The target is an XRE family transcriptional regulator from Burkholderiaceae, possibly one domain of it.

Target sequence: MERHNRCFGRVLRRLRRDMHLSQKDLAVHAGVDRTYISLLELGRRSPTLESIVALAAALKIPLSRLFAELEVEIARDVD

Starting antibody Fv, numbered sequentially along each chain: VH: QVQLVQSGAEVKETGESLNISCKVSGNSENTPSISWVRQMPGNGLEWMGRINIEYGHTNYRPSFQGHVTISADKSTSTAYLQWRSLKASDTAMYYCAREARFEISENGYIPVTDIWGQGTMVTVSS VL: EIVMTQSPLTLPVTPGAPASISCRSSQSLLDDDGDNLLDWYLQKPGQSPQLLIYLASNRLSGVPDRFSGSGSGTDFTLKISRVEAEDVGVYYCMQHSKNVDFGQGTRLEIK

Computed backbone of the complex, before any changes:
């Protein structure tokens, strides 16, 4: 559980930074609090399905590509 | 080592189209975005826009939106700057520059523009 | 658009003397994580720009330690402790908080 939350947090931060979005920008676009984005990126919160869908839409990437990024990150996290 | 290699100098006439390129060679895995920067003769640097290589998203300086098109080919790690109809005021040096992910903490990254191409001089005569 | 203002625009310096370049932004460059999205570049005569300092104060590997950056928010400074002939060129600050804007450039000259 914490392993997957850390992987999701790293993917989310990487995609957000690659898109030149602040945590506040992403939060506004996704309809969530900035604190929630911060907790997700730190791996201290497990994202809901609704949150994942909203975040993918806010990042303007397909949901399938978000999960592809997550699968790669999980595969790299062998420890 | 990562290098950005730009296409050669261009001498064109007003109204012609042009496509110049910027290829990322070497270890290009850490290149999320490519920017284009204009330097008119005797002037400073002016950011034109950028493209995310993986997803194709573009951001333009508003003054350049609609006047140039930025595109990329992910398979060759090449970005393009395109004009449909050149103006004499397009005479300038054009640089591409890559962003790399710079680690600022254990799990934190910030894109930083760290490597520039050699420049492509574009001369547009009336 | 964030207006980036450098001063001075021309900086003549005696070899071996210190130099200081100011860069001010019309908006804060601090991001949500407390990092200043401000970088410094040098364009030597006839060359492409090269990165010197990233995120206000971090010297890029290979850049001489006589270069240092400081400042936060809207007020930033690049310092050269002892100017050498190879330091001649135009220095630019660059914000990347909202799109990208460069300062006007500071031309460093040996007098």
């Amino acid at each position: 559980m914490e392993r997957h939350n850390r992987c999701f947090g790293r993917v989310l931060r990487r995609l957000r930074r690659d898109m030149h979005l602040s945590q506040k920008d992403l939060a506004v676009h996704a309809g969530v609090d900035r604190t929630y984005i911060s907790l997700l990126e730190l791996g201290r919160r497990s994202p809901t399905l609704e949150s994942i869908v909203a975040l993918a839409a806010a990042l303007k990437i397909p949901l399938s590509r978000l999960f592809a990024e997550l699968e790669v990150e999980i595969a790299r996290d062998v420890d | 080592q990562v290098q950005l290699v730009q296409s050669g100098a261009e001498v064109k006439e007003t109204g012609e189209s042009l496509n110049i390129s910027c290829k990322v060679s070497g270890n290009s895995e850490n290149t999320p975005s490519i920017s284009w920067v204009r330097q008119m003769p005797g002037n400073g640097l002016e950011w034109m826009g950028r493209i995310n290589i993986e997803y194709g998203h573009t951001n333009y300086r508003p003054s350049f939106q609609g006047h140039v098109t930025i595109s990329a080919d992910k398979s060759t790690s090449t970005a393009y700057l395109q004009w449909r109809s050149l103006k004499a005021s397009d005479t300038a040096m054009y640089y591409c520059a890559r962003e790399a992910r710079f680690e600022i903490s254990e799990n934190g990254y910030i894109p930083v523009t760290d490597i520039w191409g050699q420049g492509t001089m574009v001369t547009v005569s009336s | 658009e964030i207006v980036m203002t450098q001063s001075p625009l021309t900086l003549p310096v005696t070899p071996g003397a210190p130099a200081s370049i100011s860069c001010r932004s019309s908006q804060s460059l601090l991001d949500d994580d407390g990092d200043n999205l401000l970088d410094w570049y040098l364009q030597k005569p006839g060359q492409s720009p090269q990165l010197l300092i990233y995120l206000a104060s971090n010297r890029l590997s290979g850049v001489p330690d006589r270069f240092s950056g400081s400042g936060s928010g809207t007020d930033f400074t690049l310092k050269i402790s002892r100017v050498e002939a190879e330091d001649v060129g135009v220095y630019y600050c660059m914000q990347h908080s909202k799109n990208v804007d460069f300062g006007q450039g500071t031309r460093l000259e040996i007098k």

All structures and binding outcomes here are predictions, with no affinity measurements behind them.

Problem: What happens on replacing R with K at position 101, in CDR-H3 of VH?

Solution: Predicted affinity falls sharply. VH R101 packs against target R14 and forms a salt bridge with target D18, whereas the mutant has no reliable pose. Lysine keeps the charge, so arginine's reach or flat guanidinium group probably matters. The starting design remains the incumbent, the best so far, on which each mutant is built and against which it is judged.

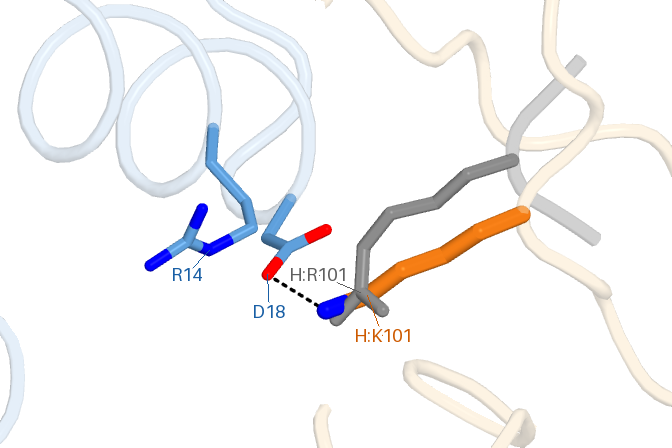
VH R to K at position 101 near target R14 and D18, with the old side chain gray, the new one orange and target residues blue. In every panel, a dashed line is a polar contact in that particular model; the discussion ignores those that don't recur across predictions.

Problem: How does R to N at VH position 101 fare?

Solution: The predicted effect is strongly negative, and the incumbent stays. Again the model cannot place the binder with confidence. Short, neutral asparagine cannot reproduce the salt bridge to target D18, which may explain the loss.

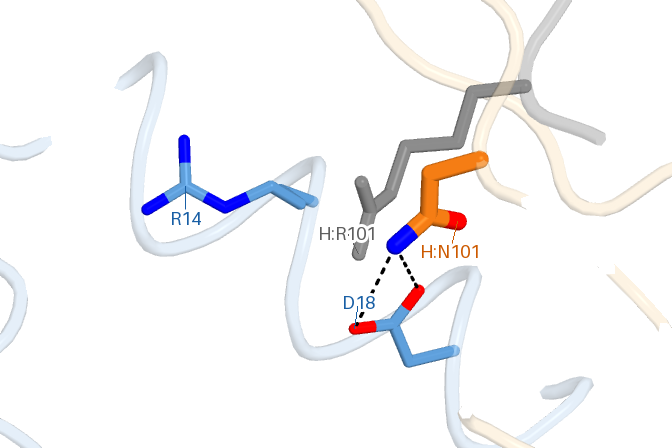
VH R to N at position 101, with target R14 and D18.

Problem: What follows from P to G at VH position 111, in CDR-H3?

Solution: Predicted affinity falls steeply, so proline stays. Its ring rests against target R17, while the mutant has no dependable pose. Glycine removes that surface and frees the backbone, plausibly loosening the loop.

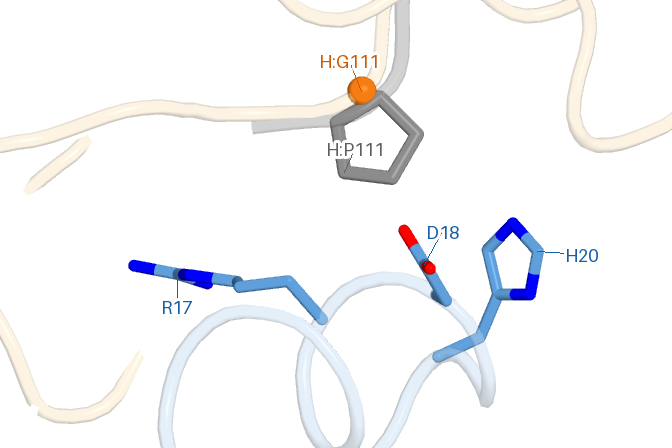
VH P to G at position 111, laid onto the earlier pose, with target R17, D18 and H20.

Problem: What does N to G at VH position 107, in the same loop, do?

Solution: The predicted effect is neutral, and the incumbent holds. Asparagine only grazes target R13 and glycine makes no lasting contact, so there seems little to lose.

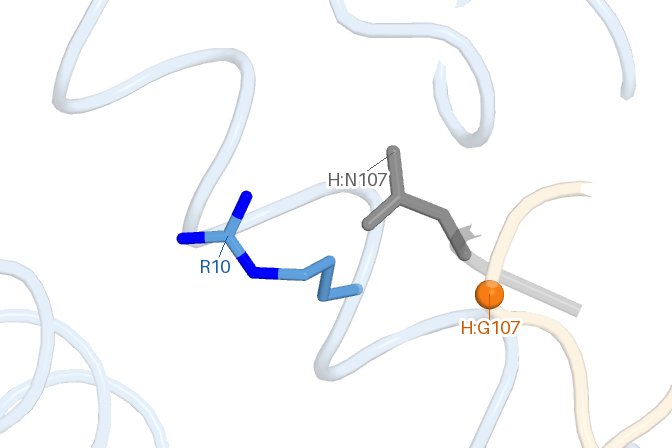
VH N to G at position 107, with target R10.

Problem: What comes of P to V at VH position 32, in CDR-H1?

Solution: Predicted affinity rises, and this mutant becomes the incumbent. Valine packs against target D18 as proline did, while VH R101 loses its packing on target R14. These contacts do not explain the gain, though a branched side chain or a less constrained backbone may fit better.

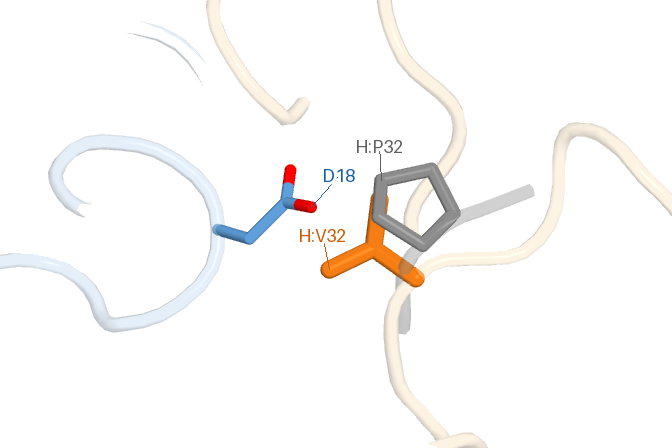
VH P to V at position 32, with target D18.

Problem: How does Y to H at VH position 55, in CDR-H2, compare?

Solution: The predicted effect is strongly negative, and tyrosine stays. It packs against target M19, I61 and R65 and hydrogen-bonds to E69, while histidine retains only I61 and R65. VH H57 also loses its hydrogen bond to the target K60 backbone, although VL D35 gains a salt bridge to target R17. The smaller ring seems unable to span this patch.

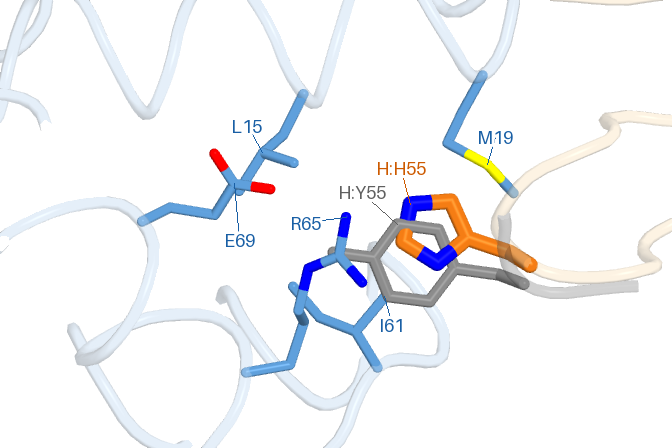
VH Y to H at position 55, with target L15, M19, I61, R65 and E69.

Problem: What about I to Y at VH position 110, in CDR-H3?

Solution: Predicted affinity hardly moves, leaving the incumbent in place. Tyrosine keeps the packing against target R17 and adds a hydrogen bond to it, but VL D31 loses its salt bridge to that arginine. The changes may cancel.

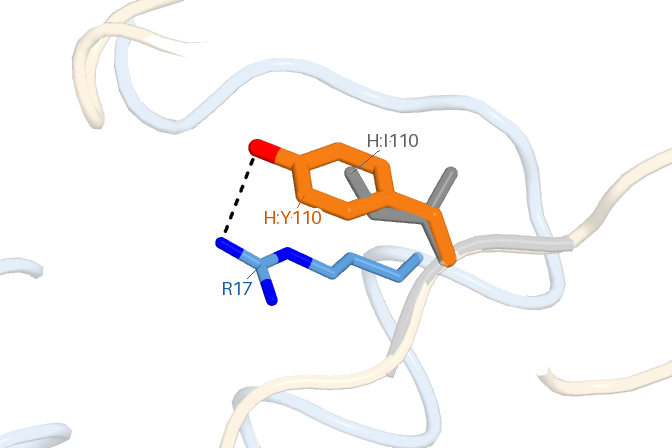
VH I to Y at position 110, with target R17.

Problem: What is the result of R to F at VH position 101?

Solution: A large fall in predicted affinity keeps arginine in place. Phenylalanine cannot form its salt bridge to target D18, and no trustworthy pose emerges. Taken with lysine and asparagine, this suggests that charge, polarity or bulk alone cannot substitute for arginine.

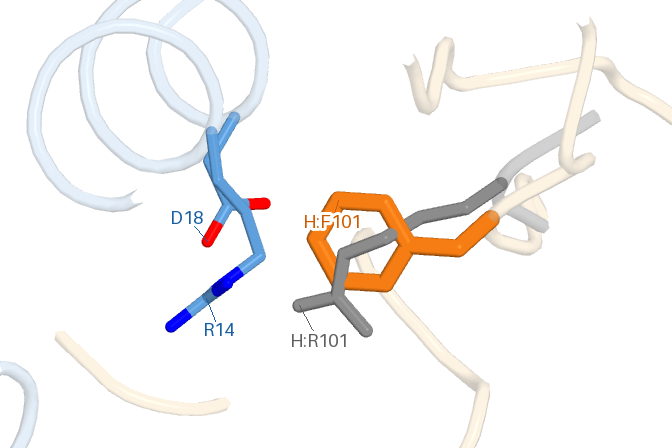
VH R to F at position 101, with target R14 and D18.

Problem: How does Y to T at VH position 109, in CDR-H3, turn out?

Solution: The predicted effect is neutral, and the incumbent stands. Tyrosine's backbone hydrogen-bonds to target R17. The mutant adopts a different pose, in which threonine bonds to target S22 through its backbone and also hydrogen-bonds to D25. Because the pose shifts, these bonds are not simple additions to the old interface.

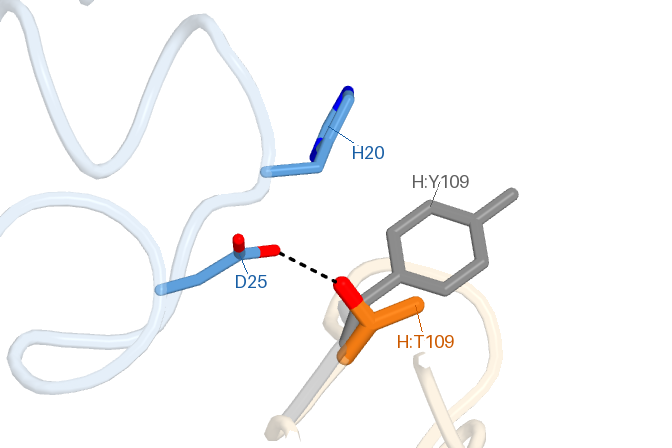
VH Y to T at position 109, with the old binder laid onto the new pose and target H20 and D25 shown.

Problem: And Y to E at VH position 109?

Solution: Predicted affinity is about level, so tyrosine remains. The backbone bond to target R17 survives. VH Y55 gains packing on target P62 and VH R101 on target R14, though that brings like charges together, and VL D31 loses its salt bridge to target R17. The side chain at 109 appears to matter little.

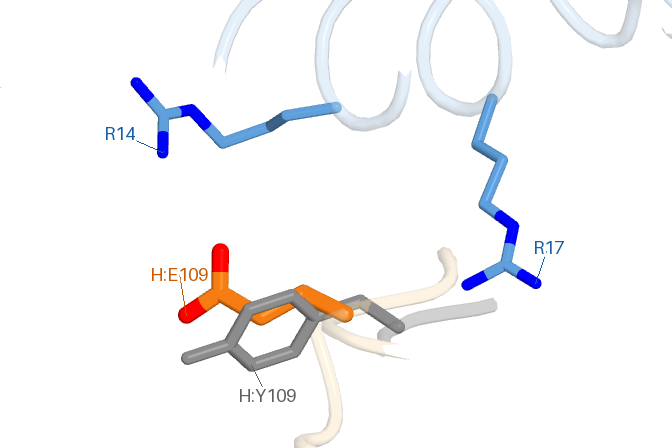
VH Y to E at position 109, with target R14 and R17.

Problem: What does I to L at VH position 110 bring?

Solution: The predicted effect is negative, and isoleucine stays. Both isomers pack against target R17, so the contacts offer no explanation. Since tyrosine is tolerated, the exact fit may count for more than size or hydrophobicity.

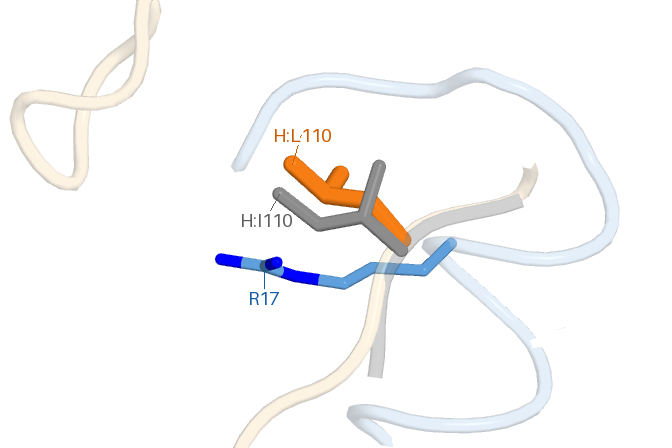
VH I to L at position 110, with target R17.

Problem: What happens with D to N at VL position 32, in CDR-L1?

Solution: Predicted affinity falls, and the incumbent is retained. Aspartate packs against target Q23 and hydrogen-bonds to the backbone of Q23 and K24. Asparagine gives these up and rests against target R34. A carboxylate is probably the better acceptor for those backbone NH groups.

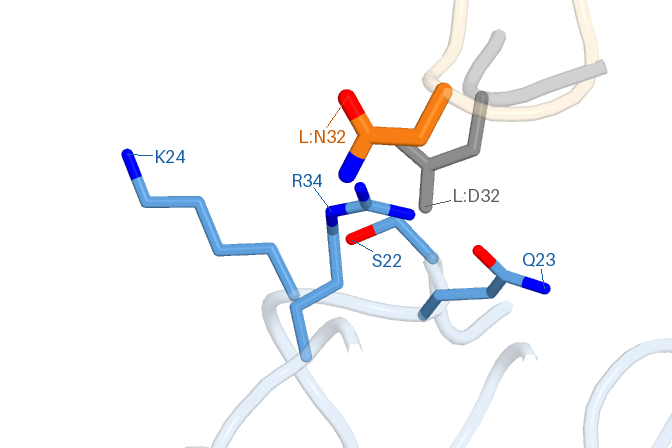
VL D to N at position 32, with target S22, Q23, K24 and R34.

Problem: How does D to N at the neighbouring VL position 33 fare?

Solution: The predicted effect is negative, so aspartate stays. Its salt bridge to target R17 dwindles to a glancing contact, and VL D32 loses its bond to the target K24 backbone. The charge likely helps hold this loop against the target.

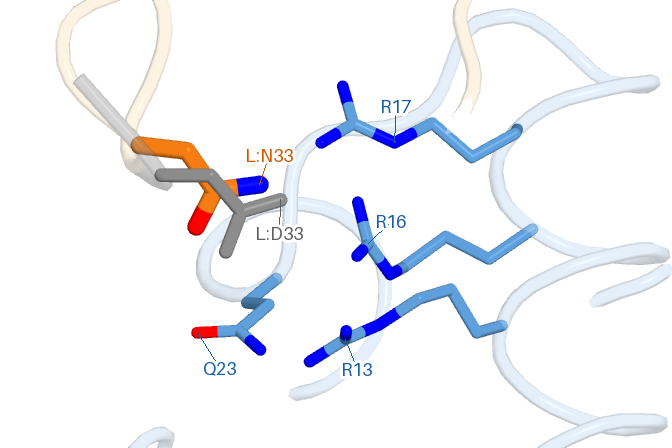
VL D to N at position 33, with target R13, R16, R17 and Q23.

Problem: What follows from V to R at VH position 32?

Solution: Predicted affinity falls, and valine is kept. Arginine packs against target D18, as valine does, without forming a salt bridge. VL D33 gains packing on target R17, and VH R101 moves against the like-charged target R14. An extra positive charge may be unwelcome near these arginines, though the contacts do not settle the cause.

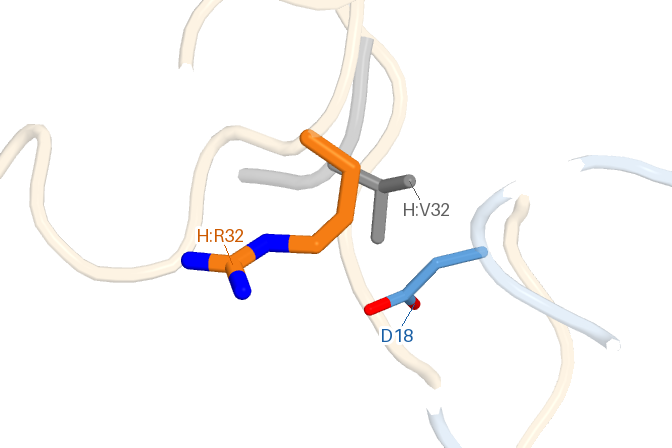
VH V to R at position 32, with target D18.

Problem: What comes of G to D at VH position 108, in CDR-H3?

Solution: The predicted effect is positive, and this mutant, which also carries VH V32, becomes the incumbent. Glycine makes no stable contact, whereas aspartate packs against target R13 and forms a salt bridge with R17. Its negative charge plausibly complements this arginine-rich helix.

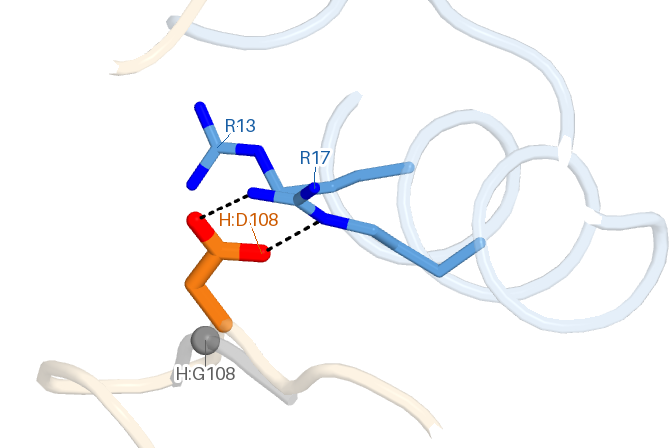
VH G to D at position 108, with target R13 and R17.

Problem: How does Y to R at VH position 55 compare?

Solution: Predicted affinity falls, so the incumbent holds. Arginine keeps the packing on target M19, I61 and R65 but loses L15 and the hydrogen bond to E69, while VH P111 gains packing on target H20. Histidine also lacks the E69 bond, which suggests that tyrosine's ring and hydroxyl together suit this site.

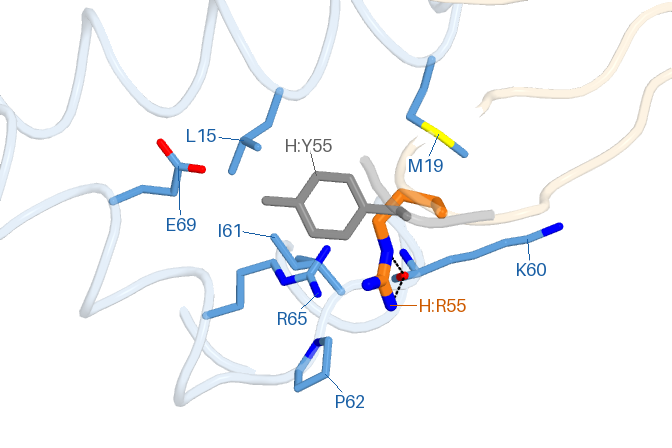
VH Y to R at position 55, with target L15, M19, I61, R65 and E69.

Problem: What does E to D at VH position 99, in CDR-H3, do?

Solution: Predicted affinity is essentially unchanged, and glutamate stays. Either acid packs against and hydrogen-bonds to target H20, so the shorter reach seems sufficient. VH N52 gains a hydrogen bond to the target D18 backbone and VH P111 packs on target H20, without evident benefit.

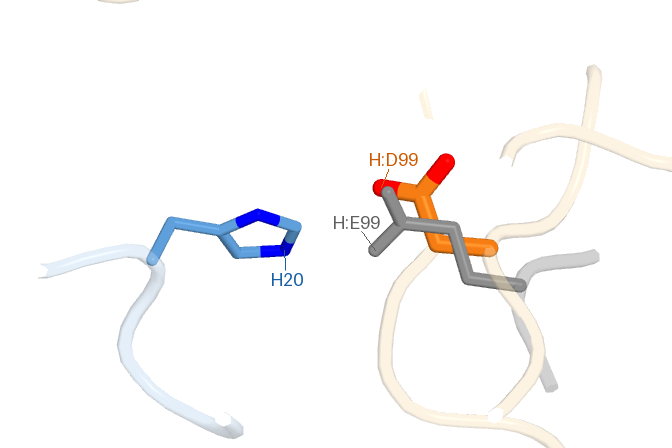
VH E to D at position 99, with target H20.

The best design overall carries two VH replacements, P to V at position 32 and G to D at position 108. Its predicted affinity is far above that of the start, and its interface is modelled with confidence.

Final sequence: VH: QVQLVQSGAEVKETGESLNISCKVSGNSENTVSISWVRQMPGNGLEWMGRINIEYGHTNYRPSFQGHVTISADKSTSTAYLQWRSLKASDTAMYYCAREARFEISENDYIPVTDIWGQGTMVTVSS VL: EIVMTQSPLTLPVTPGAPASISCRSSQSLLDDDGDNLLDWYLQKPGQSPQLLIYLASNRLSGVPDRFSGSGSGTDFTLKISRVEAEDVGVYYCMQHSKNVDFGQGTRLEIK

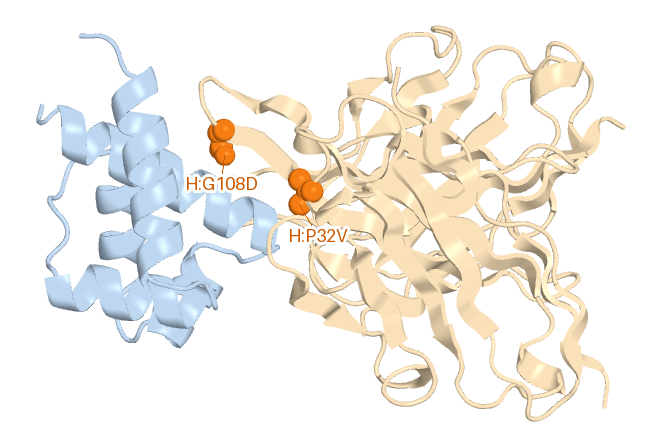
The final complex, with the target pale blue, the binder pale orange and the side chains that differ from the start as orange spheres.

Against this target, the predictions favor acidic side chains facing the arginine-rich helix: VH D108 at target R13 and R17, and VL D33 at target R16 and R17. VH P111 and I110 supply packing on R17, with tyrosine tolerated at 110. Target D18 is best met by arginine at VH 101 and compact valine at VH 32, and target H20 accepts either acid at VH 99. The target patch of L15, M19, I61, R65 and E69 prefers tyrosine at VH 55, while the backbone of target Q23 and K24 prefers aspartate at VL 32. VH 107 and 109 appear more forgiving.

The predictions argue against replacing VH R101 or Y55, neutralizing VL D32 or D33, and placing glycine at VH 111, leucine at VH 110 or arginine at VH 32. Even a conservative replacement can be costly in the models, and an added contact does not always raise predicted affinity.